An arginine in a loop near the N-terminus of the target, a flavin reductase from Micromonosporaceae, rests against the framework of a nanobody, outside the loops that usually do the recognizing. All the structures and effects described here come from computational prediction, not from measurement.

Target sequence: MPRDHSPLRPLWLCRACADPWPCASARLSLKAEYAQDRTALCVYLGSMLYDACEDLMKLNPNDVDVRALYTRFIGWPDRFRRRK

Starting nanobody: DVQLVESGGGLVQPGGSLRLSCAASGRIDHMPHRGWFRQAPGKEREFIGAIHLSQGQAYYALSEKGRFTISRDNSKNTLYLQMNSLRPEDTAVYYCAAKEKDRTYVIIIFYWGQGTLVTVSS

Folding the sequences together gives this model.
Amino acid sequence: MPRDHSPLRPLWLCRACADPWPCASARLSLKAEYAQDRTALCVYLGSMLYDACEDLMKLNPNDVDVRALYTRFIGWPDRFRRRK
Amino acid sequence: DVQLVESGGGLVQPGGSLRLSCAASGRIDHMPHRGWFRQAPGKEREFIGAIHLSQGQAYYALSEKGRFTISRDNSKNTLYLQMNSLRPEDTAVYYCAAKEKDRTYVIIIFYWGQGTLVTVSS
């Protein structure tokens, strides 16, 4: 599947479009897949954030902003972020 | 202003090899990420892989089983894509790209070259 929108580690760019993962397409897919279980989505994205922080710190320790990474990985699902 | 110029494309027979070059000039000293993309007619642009200039290690998005190798020559500000065992499905316009340094990886801005055509055909 050469065009799946999965993360390319350790860079954490989308393998298909090279946008920061999760890219717009990945977000749509995850939102649909986890429509009935937003807690599971948060757990999944949290584990991805942990892995991304570790990878990106190894590549460029002075260029990593953990708050921005948190927003990028966890902050886009409205229900999770706002507890609706 | 940033300029990226690809070269080395052309017509090659299946099974052949080709090395693409990408010369970078202008305001490039804060753009340590370089990458290669390709776009076949009627298809979306595909990410091939990237390299961080300081580390020199390349990372590949396409599963090409080692047919493609990305390298660089920092003294010439030049990025290379070595393509071996070429197949007709590798026919595409190949682009190099440079990414501005971004501490957050939240927004990625690529500067693109004009592309170089690779045609793999009998």

Residues are numbered sequentially along each chain, not by an antibody scheme. That arginine, target Arg15, meets binder Phe47, Tyr60 and Ala61. The binder's CDR2 lies against target Pro10, Leu11 and Leu59, while CDR3 reaches Ala18, Pro20, the loop around Asp63 and the helix bearing Arg72. Each step makes swaps in the baseline, the best binder so far.

## Step 1: Two tyrosines

With Tyr59→Arg + Tyr105→Trp, predicted binding goes down. In the baseline, Tyr59 of CDR2 rests on target Pro10 and Leu11, while Tyr105 of CDR3 lies against target Leu56 and Arg72. The variant cannot be placed reliably, so its contacts are unknown and neither swap can be singled out. Both are dropped.

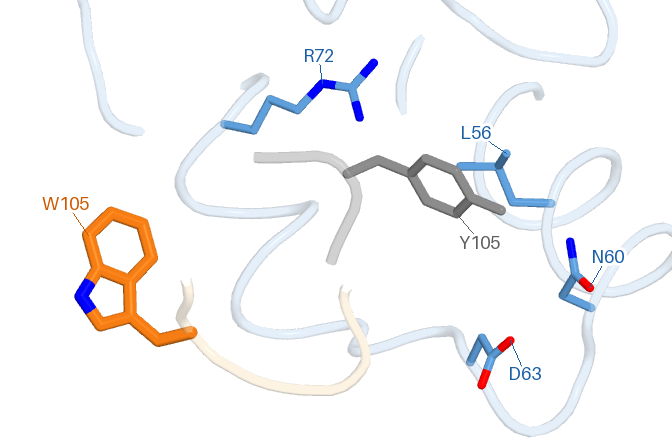
Tyr105→Trp overlaid on the earlier pose near target Leu56 and Arg72, with the old side chain gray, the new one orange and target residues blue. These views use one predicted model apiece and draw its polar contacts as dashes; the text counts only contacts that most of the models share.

## Step 2: Position 108 in CDR3

The Ile108→Met variant is predicted to perform better than the baseline. Isoleucine contacts target Pro20, whereas methionine covers both Pro20 and Asp19. Its longer, unbranched chain probably follows the surface of this loop more easily. Met108 is carried forward.

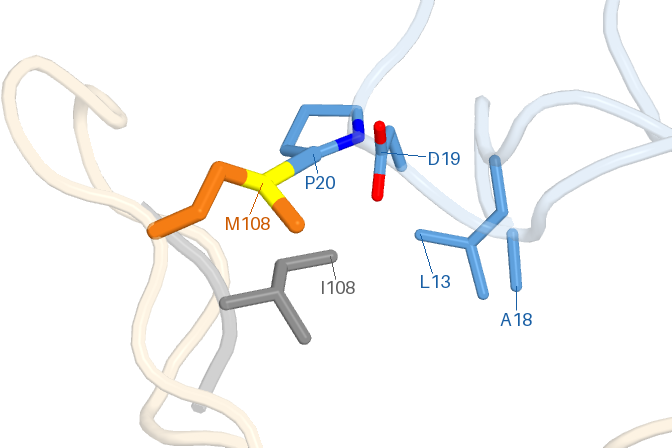
Ile108→Met beside target Ala18, Asp19 and Pro20.

## Step 3: Proline in CDR1

His33→Pro severely undermines the modelled interaction. The histidine only grazes target Leu11, yet with proline no dependable pose emerges. Proline restricts the backbone and lacks an amide hydrogen, so it may distort CDR1. The baseline stays.

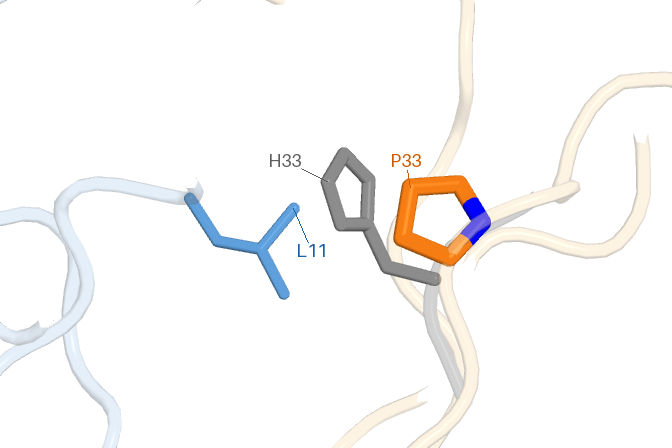
His33→Pro next to target Leu11.

## Step 4: Leucines in CDR1

With Pro32→Leu + His33→Leu, predicted binding rises sharply. Leu33 settles against target Leu11, which histidine only brushed, and Leu32 lightly touches target Asn60, where proline had no lasting contact. Elsewhere, binder His52 gains a hydrogen bond to Asn60, and the starting contacts of binder Arg103 with target Asp65 and binder Tyr105 with target Leu56 return. Binder Gln55 loses a hydrogen bond to the backbone of target Leu59.

Leucine against leucine is a plausible source of the gain, though removing proline may also relax the loop. Both swaps join the baseline.

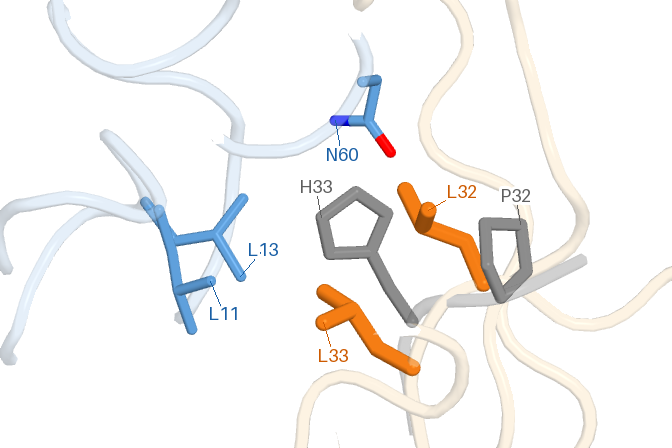
Pro32→Leu + His33→Leu near target Leu11, Leu13 and Asn60.

## Step 5: Four swaps along CDR3

The Tyr105→Ser + Val106→Lys + Ile107→Gly + Phe110→Arg variant outperforms the baseline in the prediction. Ser105 gives up tyrosine's contacts with target Leu56 and Asn60, sits against Leu69 and keeps the backbone hydrogen bond to Arg72. Lys106 lies along target Thr71 and Arg72, where valine met Ala68. Gly107 skims target Pro20, and Arg110 loses phenylalanine's contact with target Ala18.

Nearby, binder Arg103 trades its backbone bond with target Asp65 for a bond to the backbone of Asn62, and binder Thr104 eases off target Ala68. The loop seems to find a better seat on the helix, though no single swap can take the credit. All four are kept.

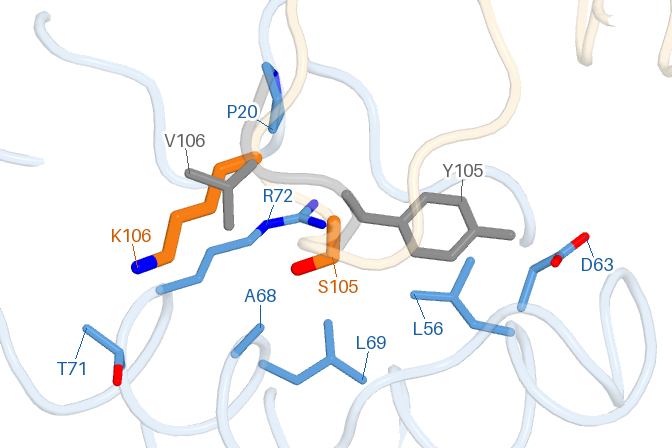
Tyr105→Ser + Val106→Lys near target Ala68, Leu69, Thr71 and Arg72.

## Step 6: Branched side chains at 32 and 59

Leu32→Ile + Tyr59→Thr weakens the computed interaction. Ile32 brushes target Asn60 just as leucine does. Thr59 keeps target Leu11 but exchanges Pro10 for Leu8, and neighboring binder Tyr60 loses its backbone hydrogen bond to target Arg15. New packing on target Leu13 and Leu59 apparently does not compensate, and the pair is set aside.

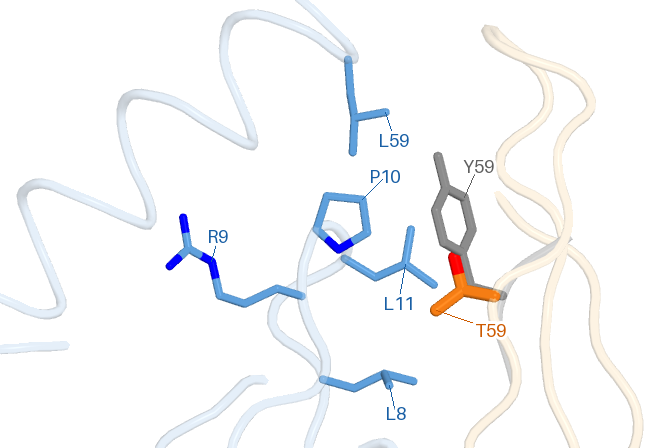
Tyr59→Thr beside target Leu8, Pro10 and Leu11.

## Step 7: A charge at 108

With Met108→Glu, predicted binding falls. Methionine's packing against target Asp19 and Pro20 disappears, and a carboxylate now sits close to that of Asp19. Repulsion and lost contact probably both contribute. Met108 stays.

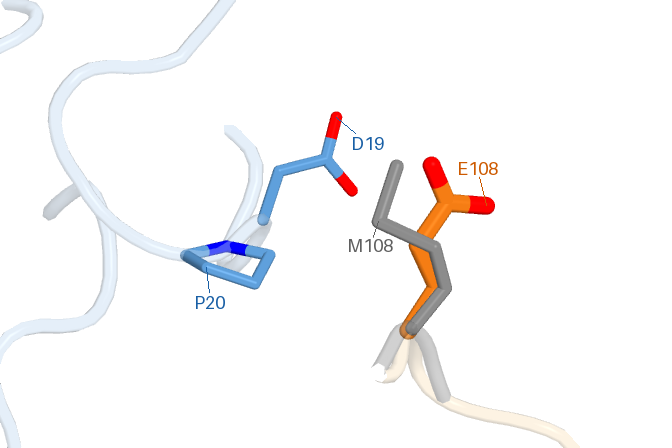
Met108→Glu next to target Asp19 and Pro20.

## Step 8: Aromatics in CDR3, leucine in CDR2

The His52→Leu + Arg103→Trp + Ser105→Phe + Gly107→Tyr variant is predicted to do worse than the baseline. Leu52 retains contact with target Leu11 and Leu59 but cannot make histidine's hydrogen bond to Asn60. Trp103 loses the bond to target Asn62, Phe105 loses the one to target Arg72, and all three new rings merely skim the surface.

Binder Lys106 also leaves target Thr71 and Arg72, although binder Gln55 gains a bond to the backbone of target Leu59. The added bulk seems to buy little packing, and none of the swaps is kept.

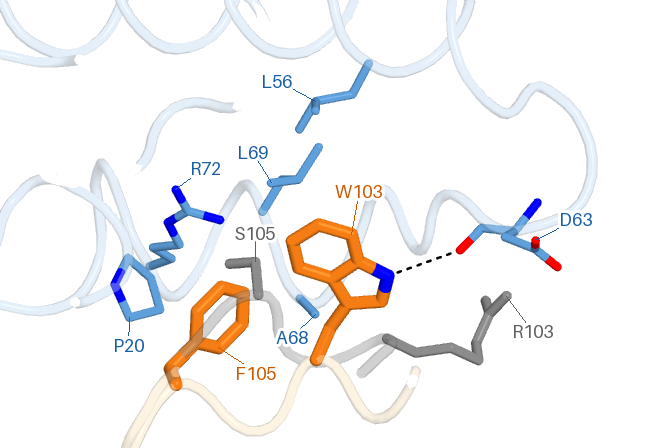
Arg103→Trp + Ser105→Phe near target Pro20, Leu56, Asp63 and Arg72, with the old binder overlaid on the new pose.

## Step 9: Reversing the charge at 106

Lys106→Glu leaves the modelled interaction essentially undisturbed. Glutamate still lies against target Arg72, loses Thr71 and forms a salt bridge with target Arg79. Gain and loss may roughly cancel, which suggests that this position does not require a positive charge. The baseline keeps lysine.

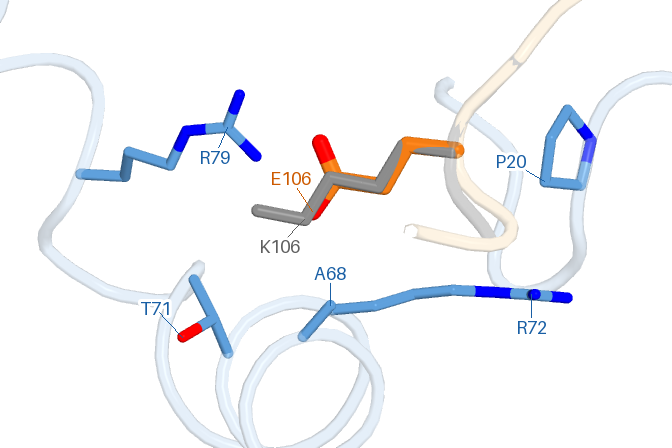
Lys106→Glu near target Thr71, Arg72 and Arg79.

## Step 10: Tyrosine at 103

With Arg103→Tyr, computed binding goes down. Tyrosine still contacts target Asp63 but lacks arginine's hydrogen bond to the Asn62 backbone, and binder Lys106 comes away from target Thr71 and Arg72. Arginine's long, positively charged side chain probably suits this acidic loop better than a neutral ring does. Arg103 remains.

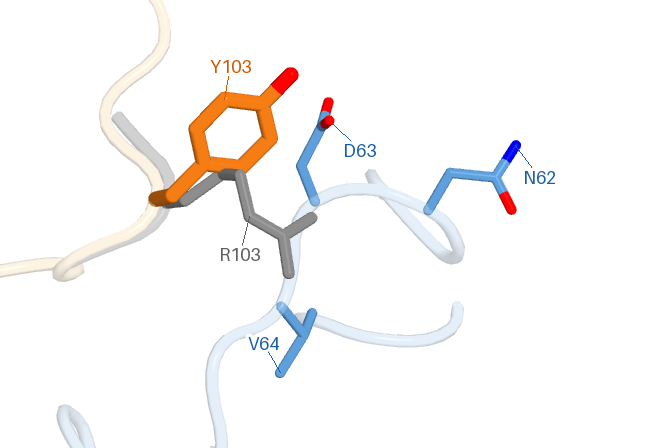
Arg103→Tyr beside target Asn62, Asp63 and Val64.

## Step 11: Four swaps across CDR2 and CDR3

The His52→Tyr + Tyr59→Ile + Arg103→Val + Ser105→Tyr variant performs far worse than the baseline in the prediction. Hydrogen bonds vanish from binder positions 52, 103 and 105, to target Asn60, Asn62 and Arg72 respectively. Ile59 shifts from target Pro10 to Leu8, as threonine did, and binder Tyr60 again loses its bond to target Arg15. Binder Leu33 slides from target Leu11 to Leu13.

The cost probably reflects several polar anchors going at once. The baseline is unchanged.

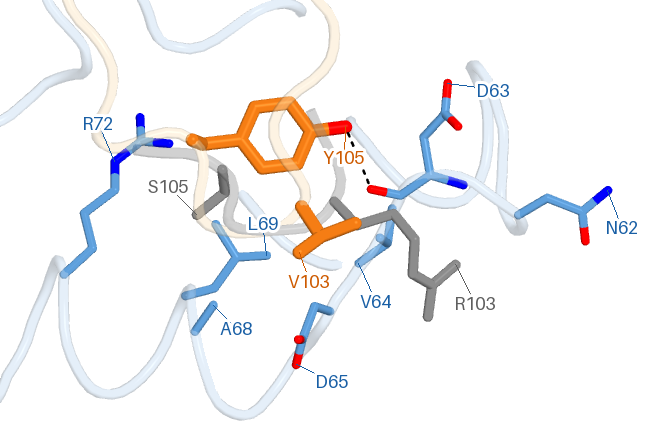
Arg103→Val + Ser105→Tyr near target Asn62, Asp63, Ala68 and Arg72.

## Step 12: Two hydroxyl-bearing residues

Tyr59→Phe + Ser105→Asp undermines the predicted interaction. Phe59 preserves the contacts with target Pro10 and Leu11. Asp105 forms a salt bridge with target Arg72, but serine's backbone bond to that residue and its packing on Leu69 are gone, as are the helix contacts of binder Lys106.

The contacts point toward position 105, though a role for the tyrosine hydroxyl cannot be excluded. Neither swap is kept.

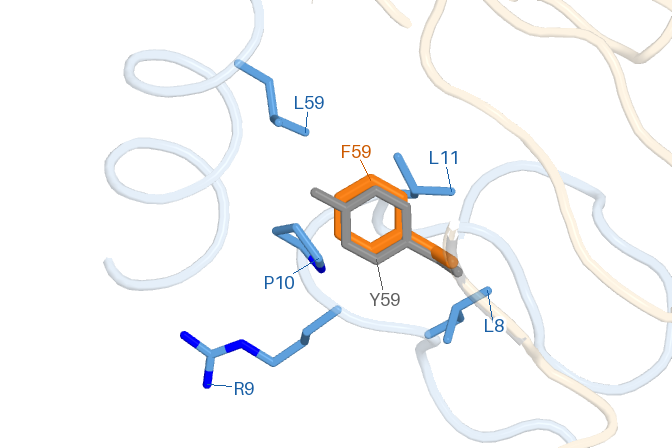
Tyr59→Phe beside target Pro10 and Leu11.

## Step 13: Positions 55 and 100

With Gln55→Arg + Glu100→Asp, expected binding drops. In CDR2, Arg55 firms up a glancing contact with target Leu59 and hydrogen-bonds to the backbone of target Lys58. Position 100 has no stable target contact in either form. Binder Lys106 loses target Thr71 and Arg72, hinting at a shift in CDR3, but the swapped residues' own contacts do not explain the result. The baseline stands.

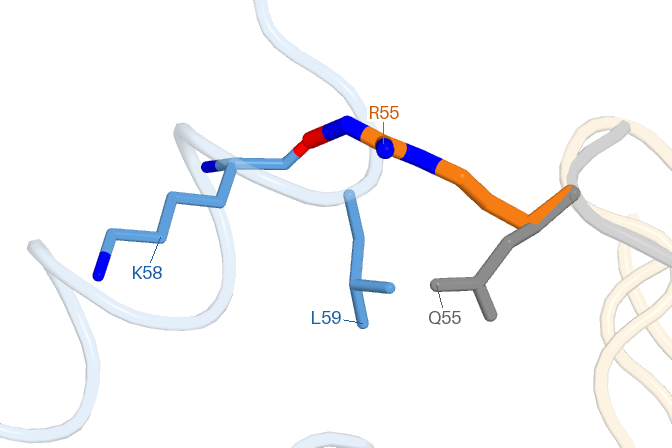
Gln55→Arg next to target Lys58 and Leu59.

## Step 14: Histidine at 32, glycine at 105

The Leu32→His + Ser105→Gly variant is predicted to fall far below the baseline. His32 gains packing and a hydrogen bond with target Asp63. Gly105 keeps the backbone bond to target Arg72 but loses Leu69, and binder His52 lets go of target Asn60.

Other contacts appear elsewhere, so the size of the drop is hard to explain, although glycine may leave CDR3 too flexible. Both swaps are discarded.

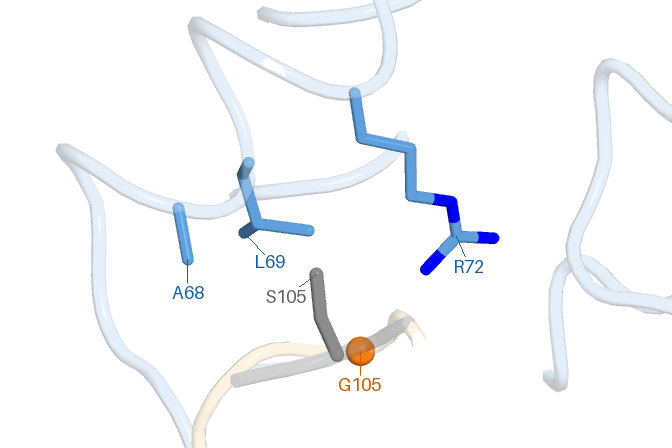
Ser105→Gly near target Ala68, Leu69 and Arg72.

## Step 15: Swaps in all three CDRs

Leu32→Asp + Tyr59→Gly + Arg103→His + Ser105→Asn greatly weakens the modelled interaction. Asp32 finds no lasting partner, and Gly59 only grazes target Leu8 and Leu11. His103 keeps target Asp63 but trades the Asn62 bond for a backbone bond with Asp65, while Asn105 holds target Arg72 and loses Leu69.

Binder Ala61 also loses its bond to target Arg15, and binder Lys106 leaves the helix. Removing the ring at 59 is one plausible cause among several. Nothing is carried forward.

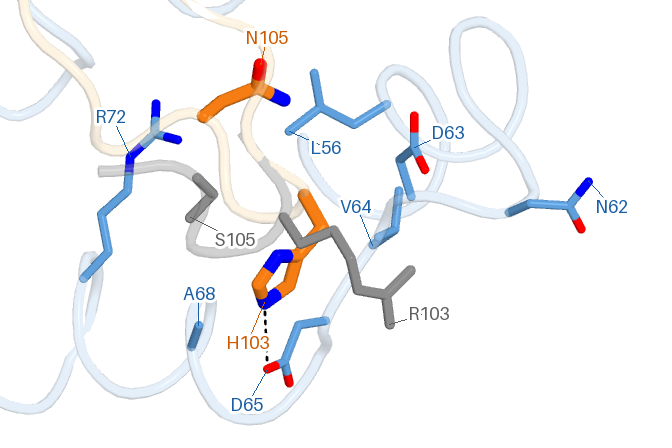
Arg103→His + Ser105→Asn near target Asn62, Asp63, Asp65 and Arg72.

## Step 16: Lysine at 104

With Thr104→Lys, predicted binding declines. Threonine lightly touches target Ala68, and lysine adds a faint contact with Asp65 but no salt bridge. Meanwhile binder His52 loses its bond to target Asn60, and binder Lys106 loses target Thr71 and Arg72. The longer chain may nudge the binder out of position. Thr104 stays.

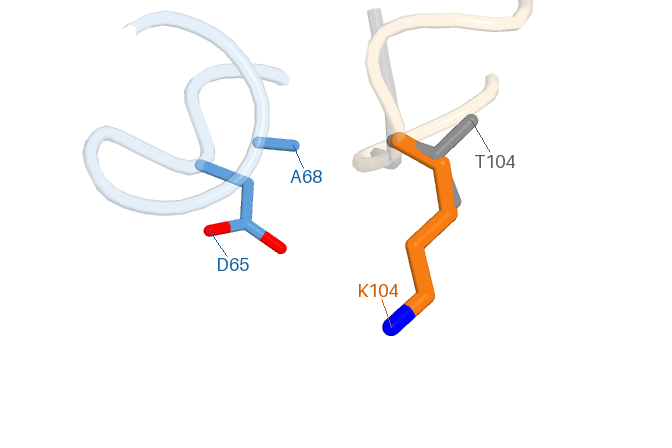
Thr104→Lys beside target Asp65 and Ala68.

## Step 17: Tyrosines at 103 and 106

The Arg103→Tyr + Lys106→Tyr variant is computed to perform worse than the baseline. Tyr103 again keeps target Asp63 without bonding to Asn62, and Tyr106 contacts target Arg72 but not Thr71. Since Arg103→Tyr is unfavorable alone, it may account for the loss, which the second tyrosine does not rescue. Neither is adopted.

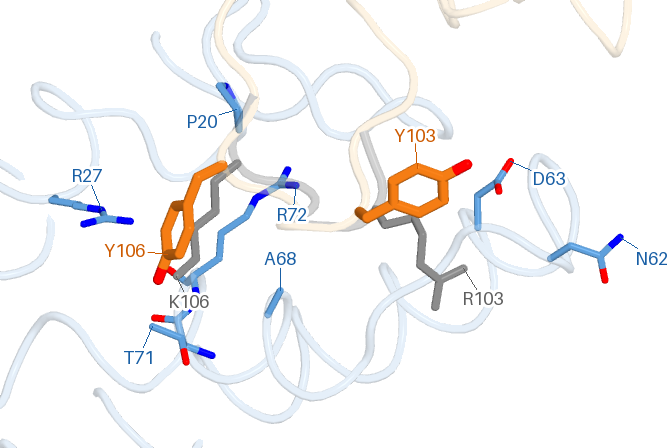
Arg103→Tyr + Lys106→Tyr near target Asn62, Asp63, Thr71 and Arg72.

## Step 18: Positions 33 and 55

Leu33→Ser + Gln55→Trp severely undermines the predicted interaction. In the baseline, Leu33 rests on target Leu11 and Gln55 brushes target Leu59, but the variant has no trustworthy pose to compare. Serine may be too small and polar for Leu11, or tryptophan may not fit. Both swaps are dropped.

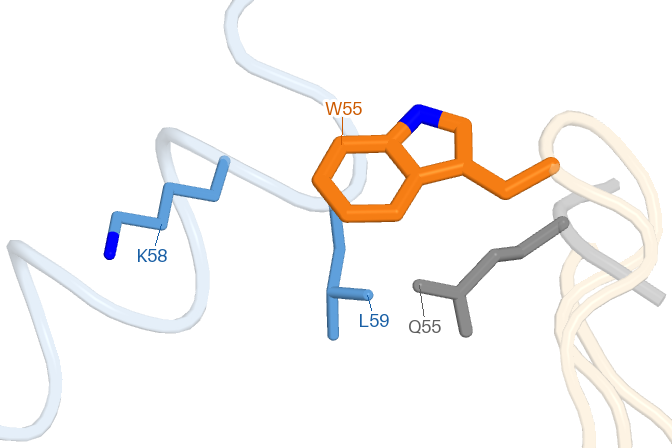
Gln55→Trp near target Lys58 and Leu59.

## What this target wants

The best design is the baseline reached in step 5, carrying Pro32→Leu + His33→Leu + Tyr105→Ser + Val106→Lys + Ile107→Gly + Ile108→Met + Phe110→Arg. It is predicted to bind far better than the starting nanobody, with moderate confidence in the modelled interface.

Final nanobody: DVQLVESGGGLVQPGGSLRLSCAASGRIDHMLLRGWFRQAPGKEREFIGAIHLSQGQAYYALSEKGRFTISRDNSKNTLYLQMNSLRPEDTAVYYCAAKEKDRTSKGMIRYWGQGTLVTVSS

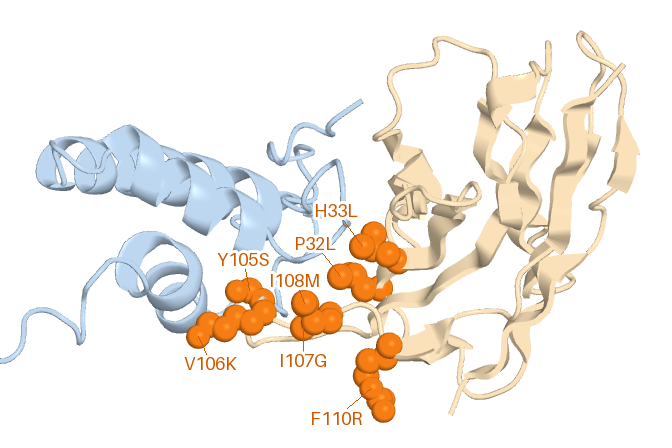
The whole final complex, with the target pale blue, the binder pale orange and the side chains that differ from the start as orange spheres.

Around target Pro10 and Leu11, the predictions favor hydrophobic cover: leucine at binder position 33 and an aromatic ring at 59, with His52 adding both packing and a hydrogen bond to target Asn60. The framework shares the load. Binder Phe37 and Phe47 cover target Ala18, binder Glu46 pairs with target Arg3, and the backbone of binder Tyr60 and Ala61 holds target Arg15.

In CDR3, they favor arginine at 103 for target Asn62 and Asp63, and a flexible, nonpolar methionine at 108 for target Asp19 and Pro20. Single swaps support both choices. Serine at 105 appears to suit target Leu69 and Arg72, though it is only tested alongside other swaps, and lysine and glutamate serve about equally at 106.

The predictions disfavor proline at 33, an acid facing target Asp19, and combinations that remove the ring at 59 or exchange hydrogen bonds for bulk. A new salt bridge or hydrogen bond is no guarantee of better predicted binding when existing contacts with target Asn60 or the Arg72 helix are lost along the way.